Side-chain edits in an antibody Fv designed against an HxlR-type helix-turn-helix protein

Target, an HTH hxlR-type domain-containing protein from Enterococcaceae: METKKINYTLCPKFEKAFSILGKKWNGLIIDVLLEEHGQRFVELSKTIPMLSDRVLAERLKELEEEQIVKKEEHLYVLTDKGVALQESFASVKRWSEEWCDAKEA

Starting Fv: VH: EVKLVESGGGLVQPGGSLKLSCATSGFEFGIYYMYWVRQNSEKRLEWVAFIAAGGKSKFYADIVKGRFTISRDNAKNTLYLQMSRLKSEDTAMYYCTRLTIQPVSPGLATSVLGDWGQGTLVTVSA VL: DIQMTQTTSSLSASLGDRVTISCRASQDISNHLNWYQQKPDGTVKLLIFYASNLQSGVPSRFSGSGSGTDYSLTISNLEQEDIATYFCQQSDTFRFTFGGGTKLEIL

This is the structural model for those sequences.
């Protein structure tokens, strides 16, 4: 007796997207920058206190390599590619408001 | 349907103040960057100010810096422009506009002013 | 800020003509160049983004070209509804700047 095979083909573009967005902290960094255009490193560090400065620096470098973040004059800002995530993140936030339980930190 | 409706324009003397409003509907206002763009009597368009989604990051054209304040109330879906110390050069039609992102190709996007209101006229004259 | 120049402020043409409107940036804007149409009643809409991409719902007789600092909008087979003022705008930075506009008149 054989079990029914699941027909699933992984979308390469979606796999690439989640190799970036599925990495711990990247979504929170992007969300902070979606809310406020331009943050100094120290401002990002304070906003995400559980994220060490070493990891933050590494994630910002990776997001720059992916052309999601850029640095202008001492501020980290989203590129147009990064700002394009605004609607996707809004959908996830609405889902989280309905389905996720979180205690005040 | 996206709607942007400006109000609060009028005739004011030099040195005076006005507050413009832009009532929005048909989209999730609180996630978009918003602009004020003006058009003078010579028909030149210029950006005046823009504000990020959260409402704290605010940016101004040099010629209005220190005199104008952009703000937003995300609970009311409304964008504002407080104008002070008005000069005759500030006479213009003021447009509320929404920044949107257009995909171009994989990995490439560009920003546009995708939606425009009808404008509200500000006239500064003695 | 990046200066945008449209040297032709007014242009007259006949129905069915082909016209080209030029736009120059004070520095390389890497194809982040948009074109807007402002109708005589004052309404503004996007026509072209990223130098050559046609906005949804815009007739195919509109086309954009160029790179670096030099860009152009071409309108083929002019129709009466094309009476408008056309503005280029750079979006290489969020401090958007516009060309001075080119007013198109028919006849």
């Amino acid at each position: 007796m054989e079990t029914k095979k699941i027909n699933y083909t992984l979308c390469p573009k979606f796999e690439k997207a989640f190799s970036i967005l599925g990495k711990k902290w990247n979504g929170l960094i992007i969300d902070v920058l979606l809310e406020e255009h331009g943050q100094r490193f120290v401002e990002l560090s304070k906003t995400i206190p559980m994220l060490s400065d070493r990891v933050l620096a590494e994630r910002l470098k990776e997001l720059e390599e992916e052309q999601i973040v850029k640095k202008e004059e001492h501020l980290y800002v989203l590129t147009d590619k990064g700002v394009a995530l605004q609607e996707s993140f809004a959908s996830v936030k609405r889902w989280s408001e309905e389905w996720c339980d979180a205690k005040e930190a | 349907e996206v709607k942007l409706v400006e109000s609060g324009g009028g005739l004011v003397q030099p040195g005076g103040s006005l507050k413009l409003s832009c009532a929005t509907s048909g989209f999730e206002f609180g996630i978009y960057y918003m602009y004020w763009v003006r058009q003078n009597s010579e028909k030149r368009l210029e950006w005046v100010a823009f504000i990020a989604a959260g409402g704290k990051s605010k940016f101004y054209a040099d010629i209005v810096k220190g005199r104008f304040t952009i703000s937003r109330d995300n609970a009311k879906n409304t964008l504002y422009l407080q104008m002070s110390r008005l000069k005759s050069e500030d006479t213009a039609m003021y447009y509320c506009t929404r920044l949107t992102i257009q995909p171009v190709s994989p990995g490439l996007a560009t920003s546009v002013l995708g939606d425009w209101g009808q404008g509200t006229l500000v006239t500064v004259s003695a | 800020d990046i200066q945008m120049t449209q040297t032709t402020s007014s242009l007259s043409a006949s129905l069915g003509d082909r016209v080209t409107i030029s736009c120059r940036a004070s520095q390389d804007i890497s194809n982040h160049l948009n074109w807007y149409q402002q109708k005589p009643d004052g309404t503004v809409k996007l026509l072209i983004f990223y130098a050559s991409n046609l906005q949804s719902g815009v007739p195919s007789r509109f086309s954009g070209s160029g790179s670096g600092t030099d860009y152009s909008l071409t309108i083929s087979n002019l129709e009466q509804e094309d009476i408008a003022t056309y503005f280029c705008q750079q979006s290489d930075t969020f401090r958007f700047t516009f060309g001075g506009g080119t007013k198109l008149e028919i006849l």

The site comprised target helix residues L33–E35, the adjoining E36–G38 loop, and a largely acidic helical surface from D80 to R94. Heavy-chain CDR-H1 lay mainly against Q86–R94, CDR-H2 against E35–H37, and CDR-H3 against D80–A84, while light-chain CDR-L3 reached H37. All structures and outcomes here were predicted computationally, and none was measured. Each candidate was built on and compared with the incumbent, the best design up to that point. Numbering is sequential along each chain.

1. Heavy-chain I31M and I101T altered isoleucines that packed against target E87 and A90, and against D80, V83 and A84, respectively. The predicted effect was strongly negative. No reliable binding mode emerged, so neither edit could be singled out, although a polar threonine may have suited the V83/A84 patch poorly.

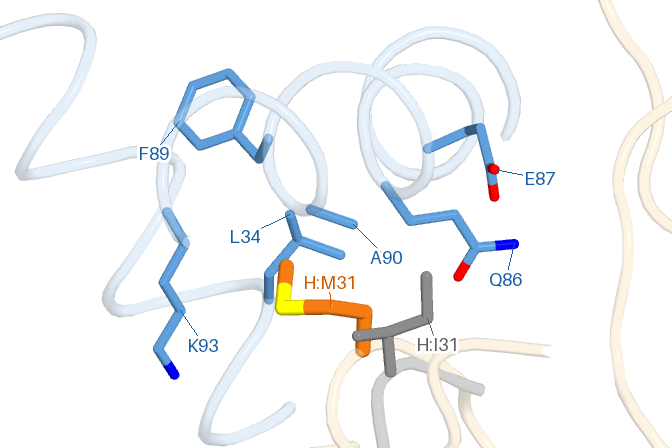
Heavy-chain I31M near target Q86, E87 and A90, with the old side chain gray, the new one orange and target residues blue. Throughout, dashed lines are the polar contacts of just the one model drawn; the text goes by what most predictions agree on, which may be fewer bonds.

2. Heavy-chain E28D shortened the salt-bridge partner of target R94, heavy-chain I101W enlarged the residue on D80, V83 and A84, and light-chain H32W replaced a histidine that grazed D80. The candidate underperformed severely in silico. Its placement was uncertain, possibly because the tryptophans crowded the surface around D80.

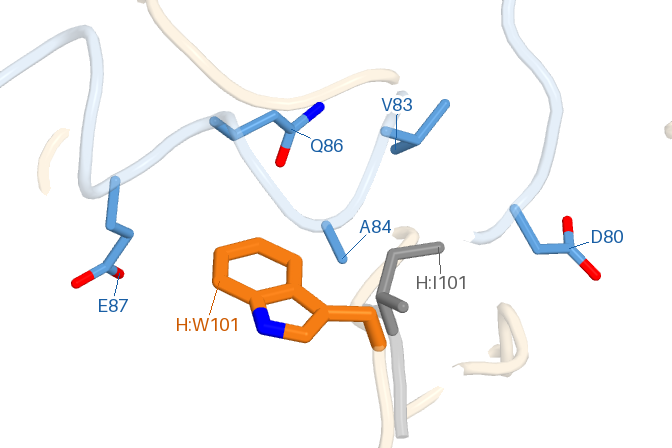
Heavy-chain I101W with target D80, V83 and A84.

3. Heavy-chain A109T and S111R changed residues that respectively packed on and hydrogen-bonded to target D80, while light-chain F94Y added a hydroxyl to a ring resting on H37. A large negative effect was predicted, and no dependable complex was obtained. Despite its complementary charge, arginine may have been too long for the serine's place.

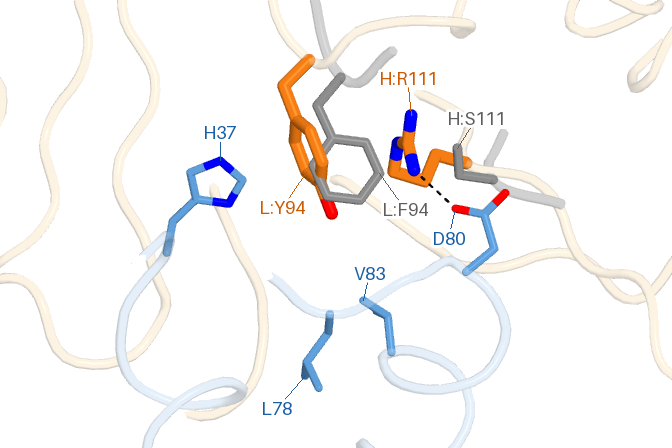
Light-chain F94Y and heavy-chain S111R with target H37, L78 and D80.

4. Heavy-chain F59I removed a ring from target H37, and heavy-chain A109V and S111D again changed the residues contacting D80. This candidate fell far below the incumbent in silico. It could not be positioned with confidence, and repulsion between the new aspartate and D80 was one plausible cause.

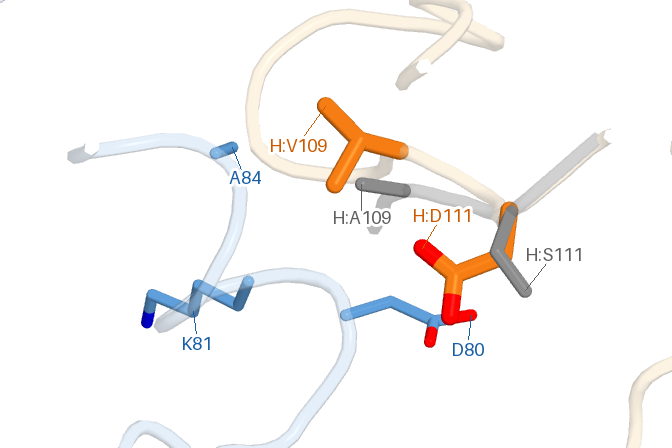
Heavy-chain A109V and S111D with target D80, K81 and A84.

5. Heavy-chain A109V was paired with heavy-chain G107P. The alanine had packed on target D80, and the glycine had only brushed Q67 and K81. The predicted effect was neutral, and the incumbent stayed. V109 reached D80 and K81, whereas P107 made no persistent contact. Tolerance of valine here pointed to F59I or S111D as the trouble in candidate 4.

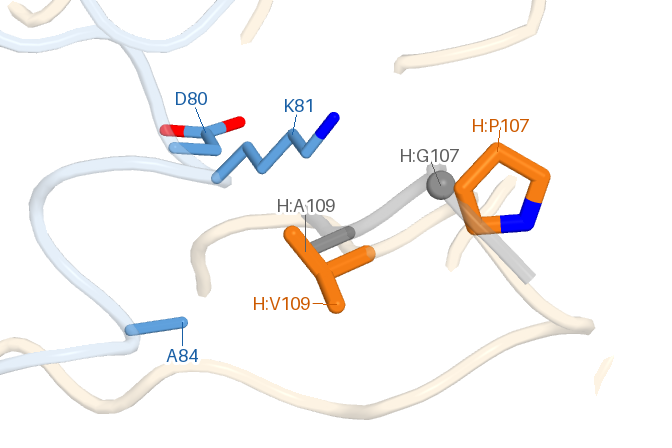
Heavy-chain A109V and G107P with target D80, K81 and A84.

6. Heavy-chain L99F and T100V changed residues without stable target contacts, and light-chain H32K replaced the histidine at the edge of target D80. In silico, the candidate roughly matched the incumbent and was not retained. Of the new residues only F99 touched the target, lightly, at V83. A new hydrogen bond from the heavy-chain G55 backbone to E36 may have offset reduced contact of heavy-chain A109 and S111 with D80.

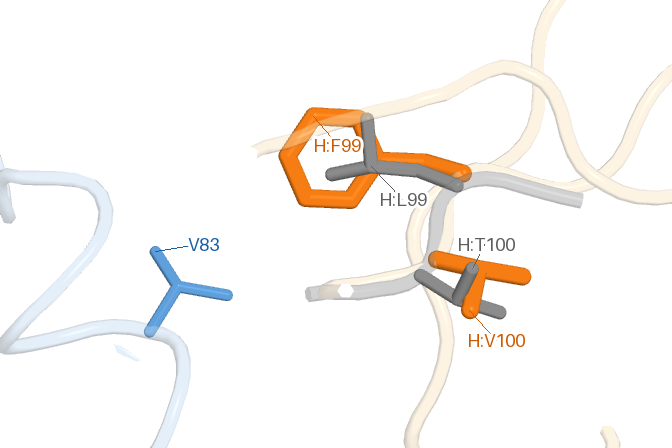
Heavy-chain L99F and T100V with target V83.

7. Heavy-chain A52T, K56H and S57Q remodelled CDR-H2. A52 had packed on target E36 and H37, K56 had held E36 through its backbone and by packing, and S57 had hydrogen-bonded to both. The predicted effect was sharply negative. With no trustworthy structure the cause stayed open, but larger residues at 52 and 57 could have disrupted the close fit between the loops.

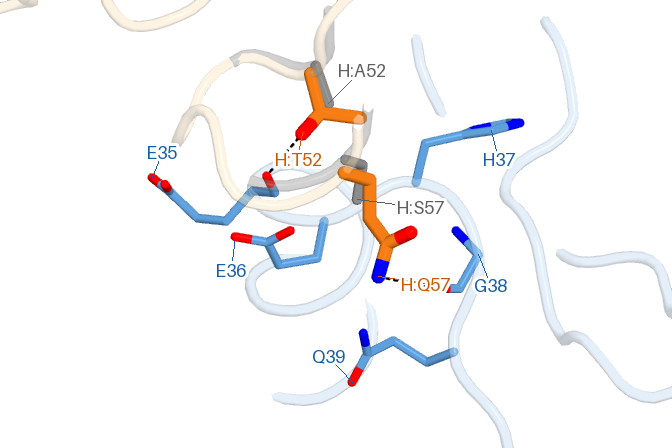
Heavy-chain S57Q and A52T with target E35, E36, H37 and G38.

8. Heavy-chain I31F, I101V and A109L changed the packing against target E87/A90, D80/V83/A84 and D80, respectively. The combination underperformed by a wide margin in silico. No well-defined complex resulted, perhaps because of the added bulk at 31 or 109.

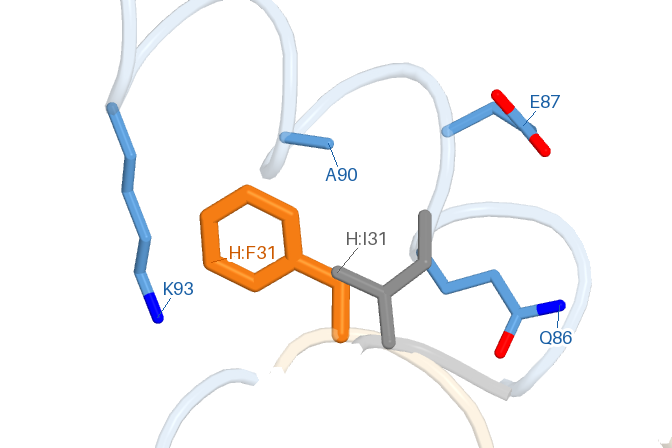
Heavy-chain I31F with target Q86, E87, A90 and K93.

9. Heavy-chain E28S removed the carboxylate paired with target R94, and heavy-chain A109P replaced the alanine on D80. Little changed in the predicted outcome, and neither edit was kept. S28 had no lasting contact, while P109 packed on D80, K81 and A84. Either the salt bridge contributed little or the broader packing compensated for it.

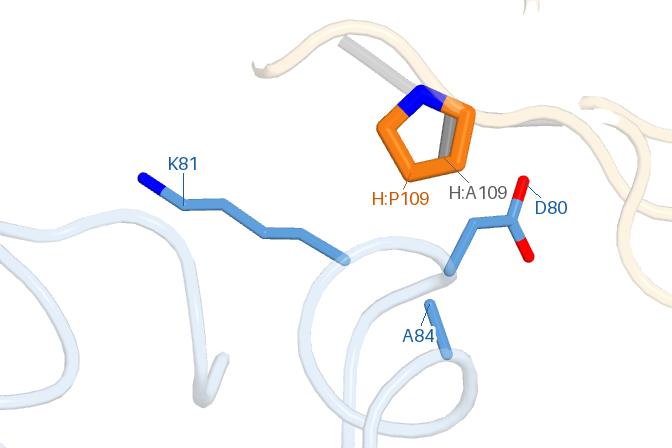
Heavy-chain A109P with target D80, K81 and A84.

10. Heavy-chain A53S and I101V were combined with light-chain F94Y. The old residues had, in that order, skimmed target L34 and E35, packed on D80, V83 and A84, and rested on H37. The candidate outperformed the incumbent in silico and replaced it. S53 and heavy-chain Y33 gained hydrogen bonds to the L34 backbone, V101 preserved the packing, and Y94 bonded to D80 while staying on H37. These additions probably outweighed a lost bond from the heavy-chain S111 backbone to D80, though no edit could be credited alone.

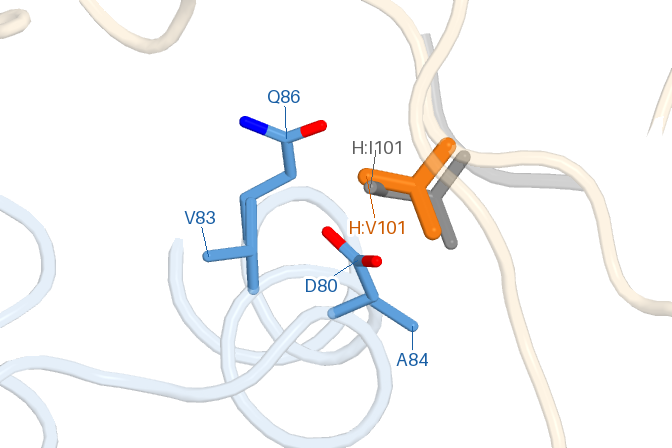
Heavy-chain I101V with target D80, V83, A84 and Q86.

11. Heavy-chain Y32F removed a hydroxyl bonded to target E87, light-chain S91E replaced a serine just touching D80, and light-chain Y94N replaced the tyrosine spanning H37 and D80. The predicted effect was heavily negative. F32 still packed on Q86 and E87, and N94 hydrogen-bonded to H37, but the tyrosines' bonds to the acids were gone. E91 also brought negative charge close to D80, which likely compounded the loss.

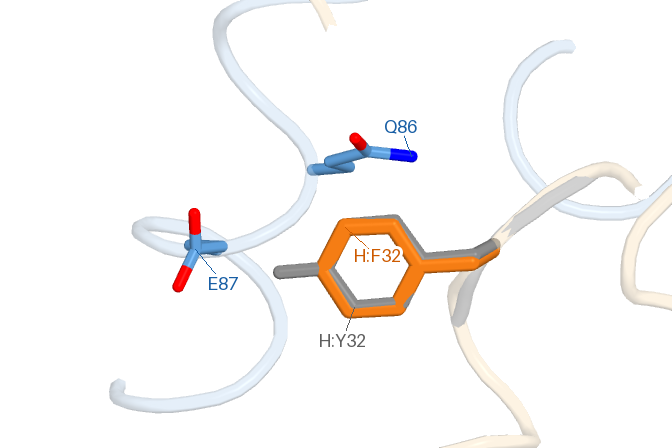
Heavy-chain Y32F with target Q86 and E87.

12. Heavy-chain S53A reverted the serine bonded to the target L34 backbone. It came with heavy-chain Q102L, at a position lacking stable contact, and light-chain H32K, at the margin of D80. The predicted effect was positive, and this became the incumbent. A53 formed a backbone-to-backbone hydrogen bond with E35 and heavy-chain S111 regained its backbone bond to D80, while heavy-chain Y33 lost its bond to L34. Neither L102 nor K32 engaged the target steadily, so the contacts explained the gain only in part.

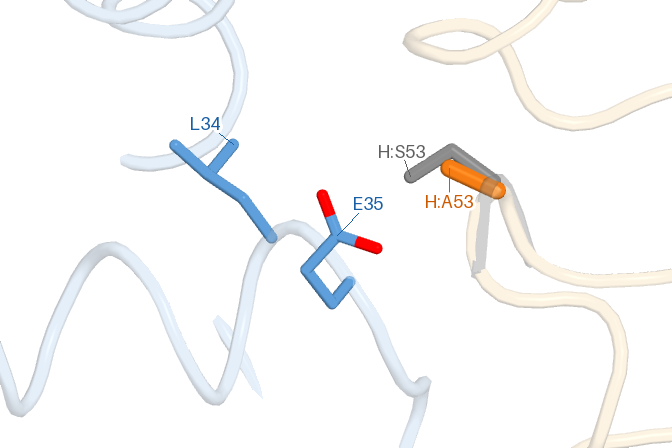
Heavy-chain S53A with target L34 and E35.

13. Heavy-chain I31F and Y32F changed the residues covering target Q86, E87 and A90, and heavy-chain F59L replaced a ring on H37. In silico, the candidate underperformed badly. F31 packed on A90 and K93 but no longer on Q86 or E87, F32 could not hydrogen-bond to E87, and L59 lost contact. Light-chain Y94 also released D80. A poorer hold on both acids probably outweighed new contacts between heavy-chain Y33 and L34.

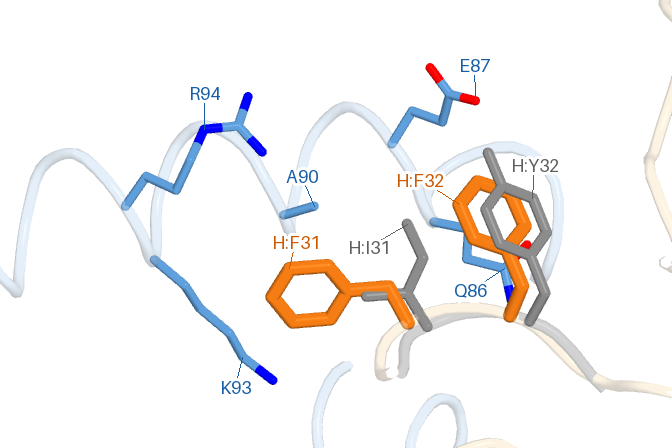
Heavy-chain I31F and Y32F with target Q86, E87, A90 and K93.

14. Heavy-chain S57A and S111K replaced serines that hydrogen-bonded to target E36 and the H37 backbone, and to D80, respectively. The predicted effect was markedly negative. A57 kept its packing and backbone bond but lacked the hydroxyl's bonds. K111 formed a salt bridge with D80, yet heavy-chain V101 and A109 and light-chain Y94 all lost contact with that residue, suggesting that the long side chain displaced its neighbours.

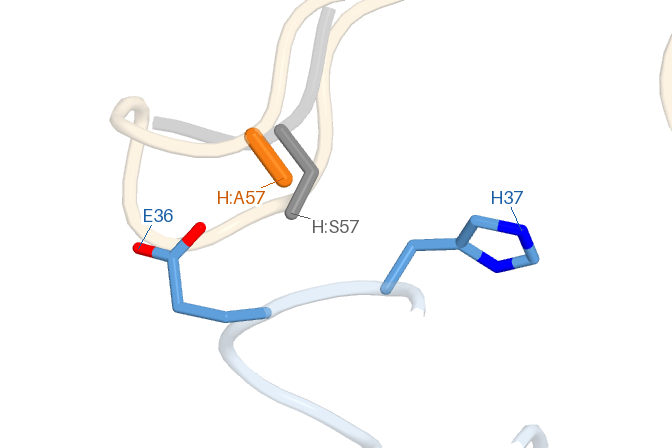
Heavy-chain S57A with target E36 and H37.

15. Heavy-chain Y33F and F50Y edited rings that both packed on target H37, with Y33 also bonding to the L33 backbone. The candidate ran about level with the incumbent in silico and was set aside. F33 retained only its packing and Y50 scarcely met H37, while the heavy-chain G55 backbone gained a bond to E36. The lost interactions were apparently minor or compensated.

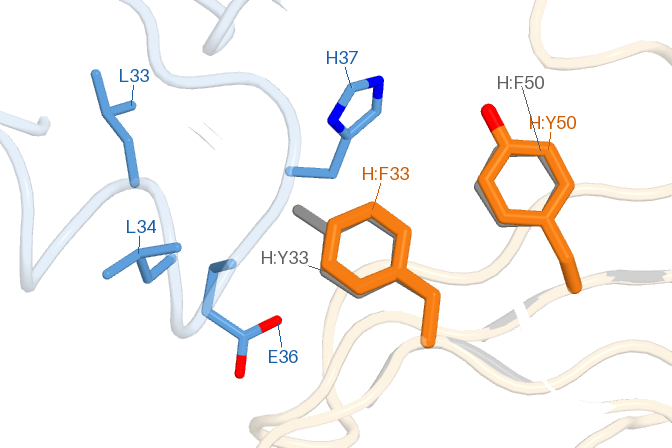
Heavy-chain Y33F and F50Y with target L33, L34, E36 and H37.

16. Heavy-chain G54R added a side chain to a residue bonded backbone-to-backbone with target E35, and heavy-chain L99H changed one with no regular contact. This pair outperformed the incumbent in silico and was carried forward. R54 kept the backbone bond, packed on E35 and formed a salt bridge with it. H99 only grazed V83, but heavy-chain Y33 gained packing on L34 and V83 and a bond to the L34 backbone. The new charge pair was a likely contributor, although it was not tested separately.

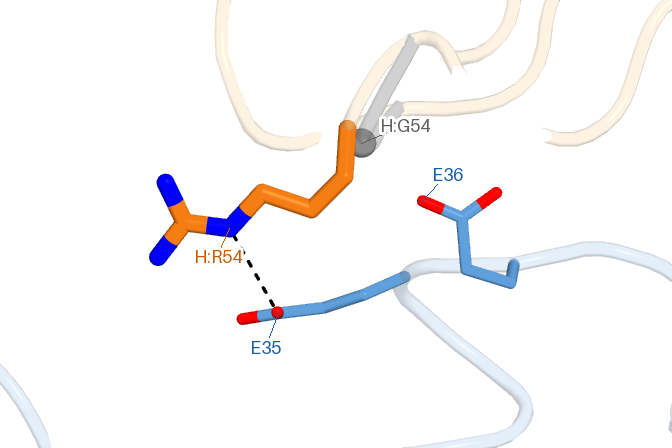
Heavy-chain G54R with target E35 and E36.

17. Heavy-chain I31L and Y32F altered the contacts with target Q86, E87 and A90, and light-chain Y94V replaced the tyrosine on H37 and D80. A strongly negative effect was predicted. L31 lost Q86, F32 hardly reached E87, and V94 kept H37 but could not bond to D80. CDR-H2 gained contacts with E35 while heavy-chain Y33, F50 and A52 lost others, suggesting that the Fv had shifted without its tyrosine anchors.

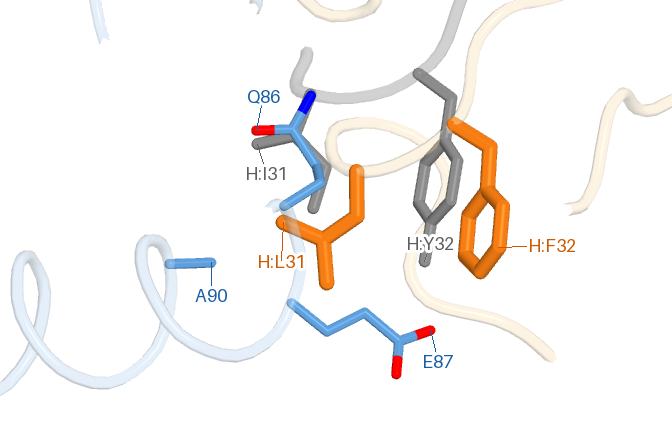
Heavy-chain I31L and Y32F with target Q86, E87 and A90.

Candidate 16 was the best design overall and far outperformed the starting Fv in silico, with a confidently predicted interface. It carried heavy-chain G54R, L99H, I101V and Q102L, and light-chain H32K and F94Y.

Final Fv: VH: EVKLVESGGGLVQPGGSLKLSCATSGFEFGIYYMYWVRQNSEKRLEWVAFIAARGKSKFYADIVKGRFTISRDNAKNTLYLQMSRLKSEDTAMYYCTRHTVLPVSPGLATSVLGDWGQGTLVTVSA VL: DIQMTQTTSSLSASLGDRVTISCRASQDISNKLNWYQQKPDGTVKLLIFYASNLQSGVPSRFSGSGSGTDYSLTISNLEQEDIATYFCQQSDTYRFTFGGGTKLEIL

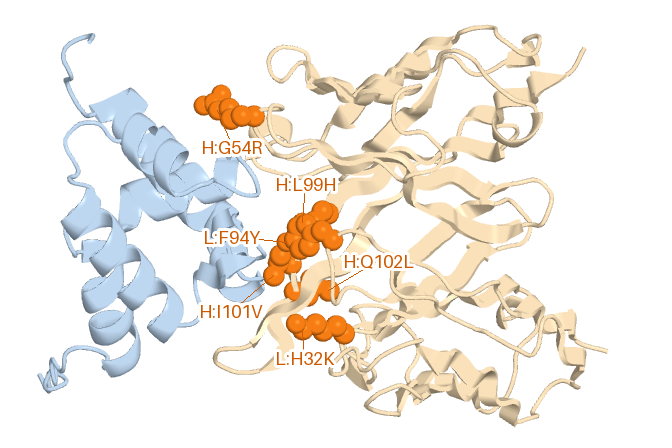
The final complex, with the target pale blue, the Fv pale orange and side chains that differ from the start as orange spheres.

Because edits came in groups, preferences at single positions remained inferences. The predictions favored hydroxyl donors facing the target's acids: heavy-chain Y32 at E87, heavy-chain S57 at E36, and heavy-chain S111 and light-chain Y94 at D80. Every candidate that replaced one of these fared much worse. They also favored branched aliphatic packing, with isoleucine at heavy-chain 31 against Q86, E87 and A90, and valine or isoleucine at heavy-chain 101 against V83 and A84. Aromatic rings surrounded H37, and compact residues at heavy-chain 52 and 109 appeared to suit the close approach to the target. Positive charge seemed useful at heavy-chain 54, where arginine reached E35 without sacrificing the backbone bond, whereas the R94 salt bridge appeared replaceable. The predictions argued against acidic residues near D80, long basic residues at heavy-chain 111, and large aromatics at heavy-chain 31 or 101.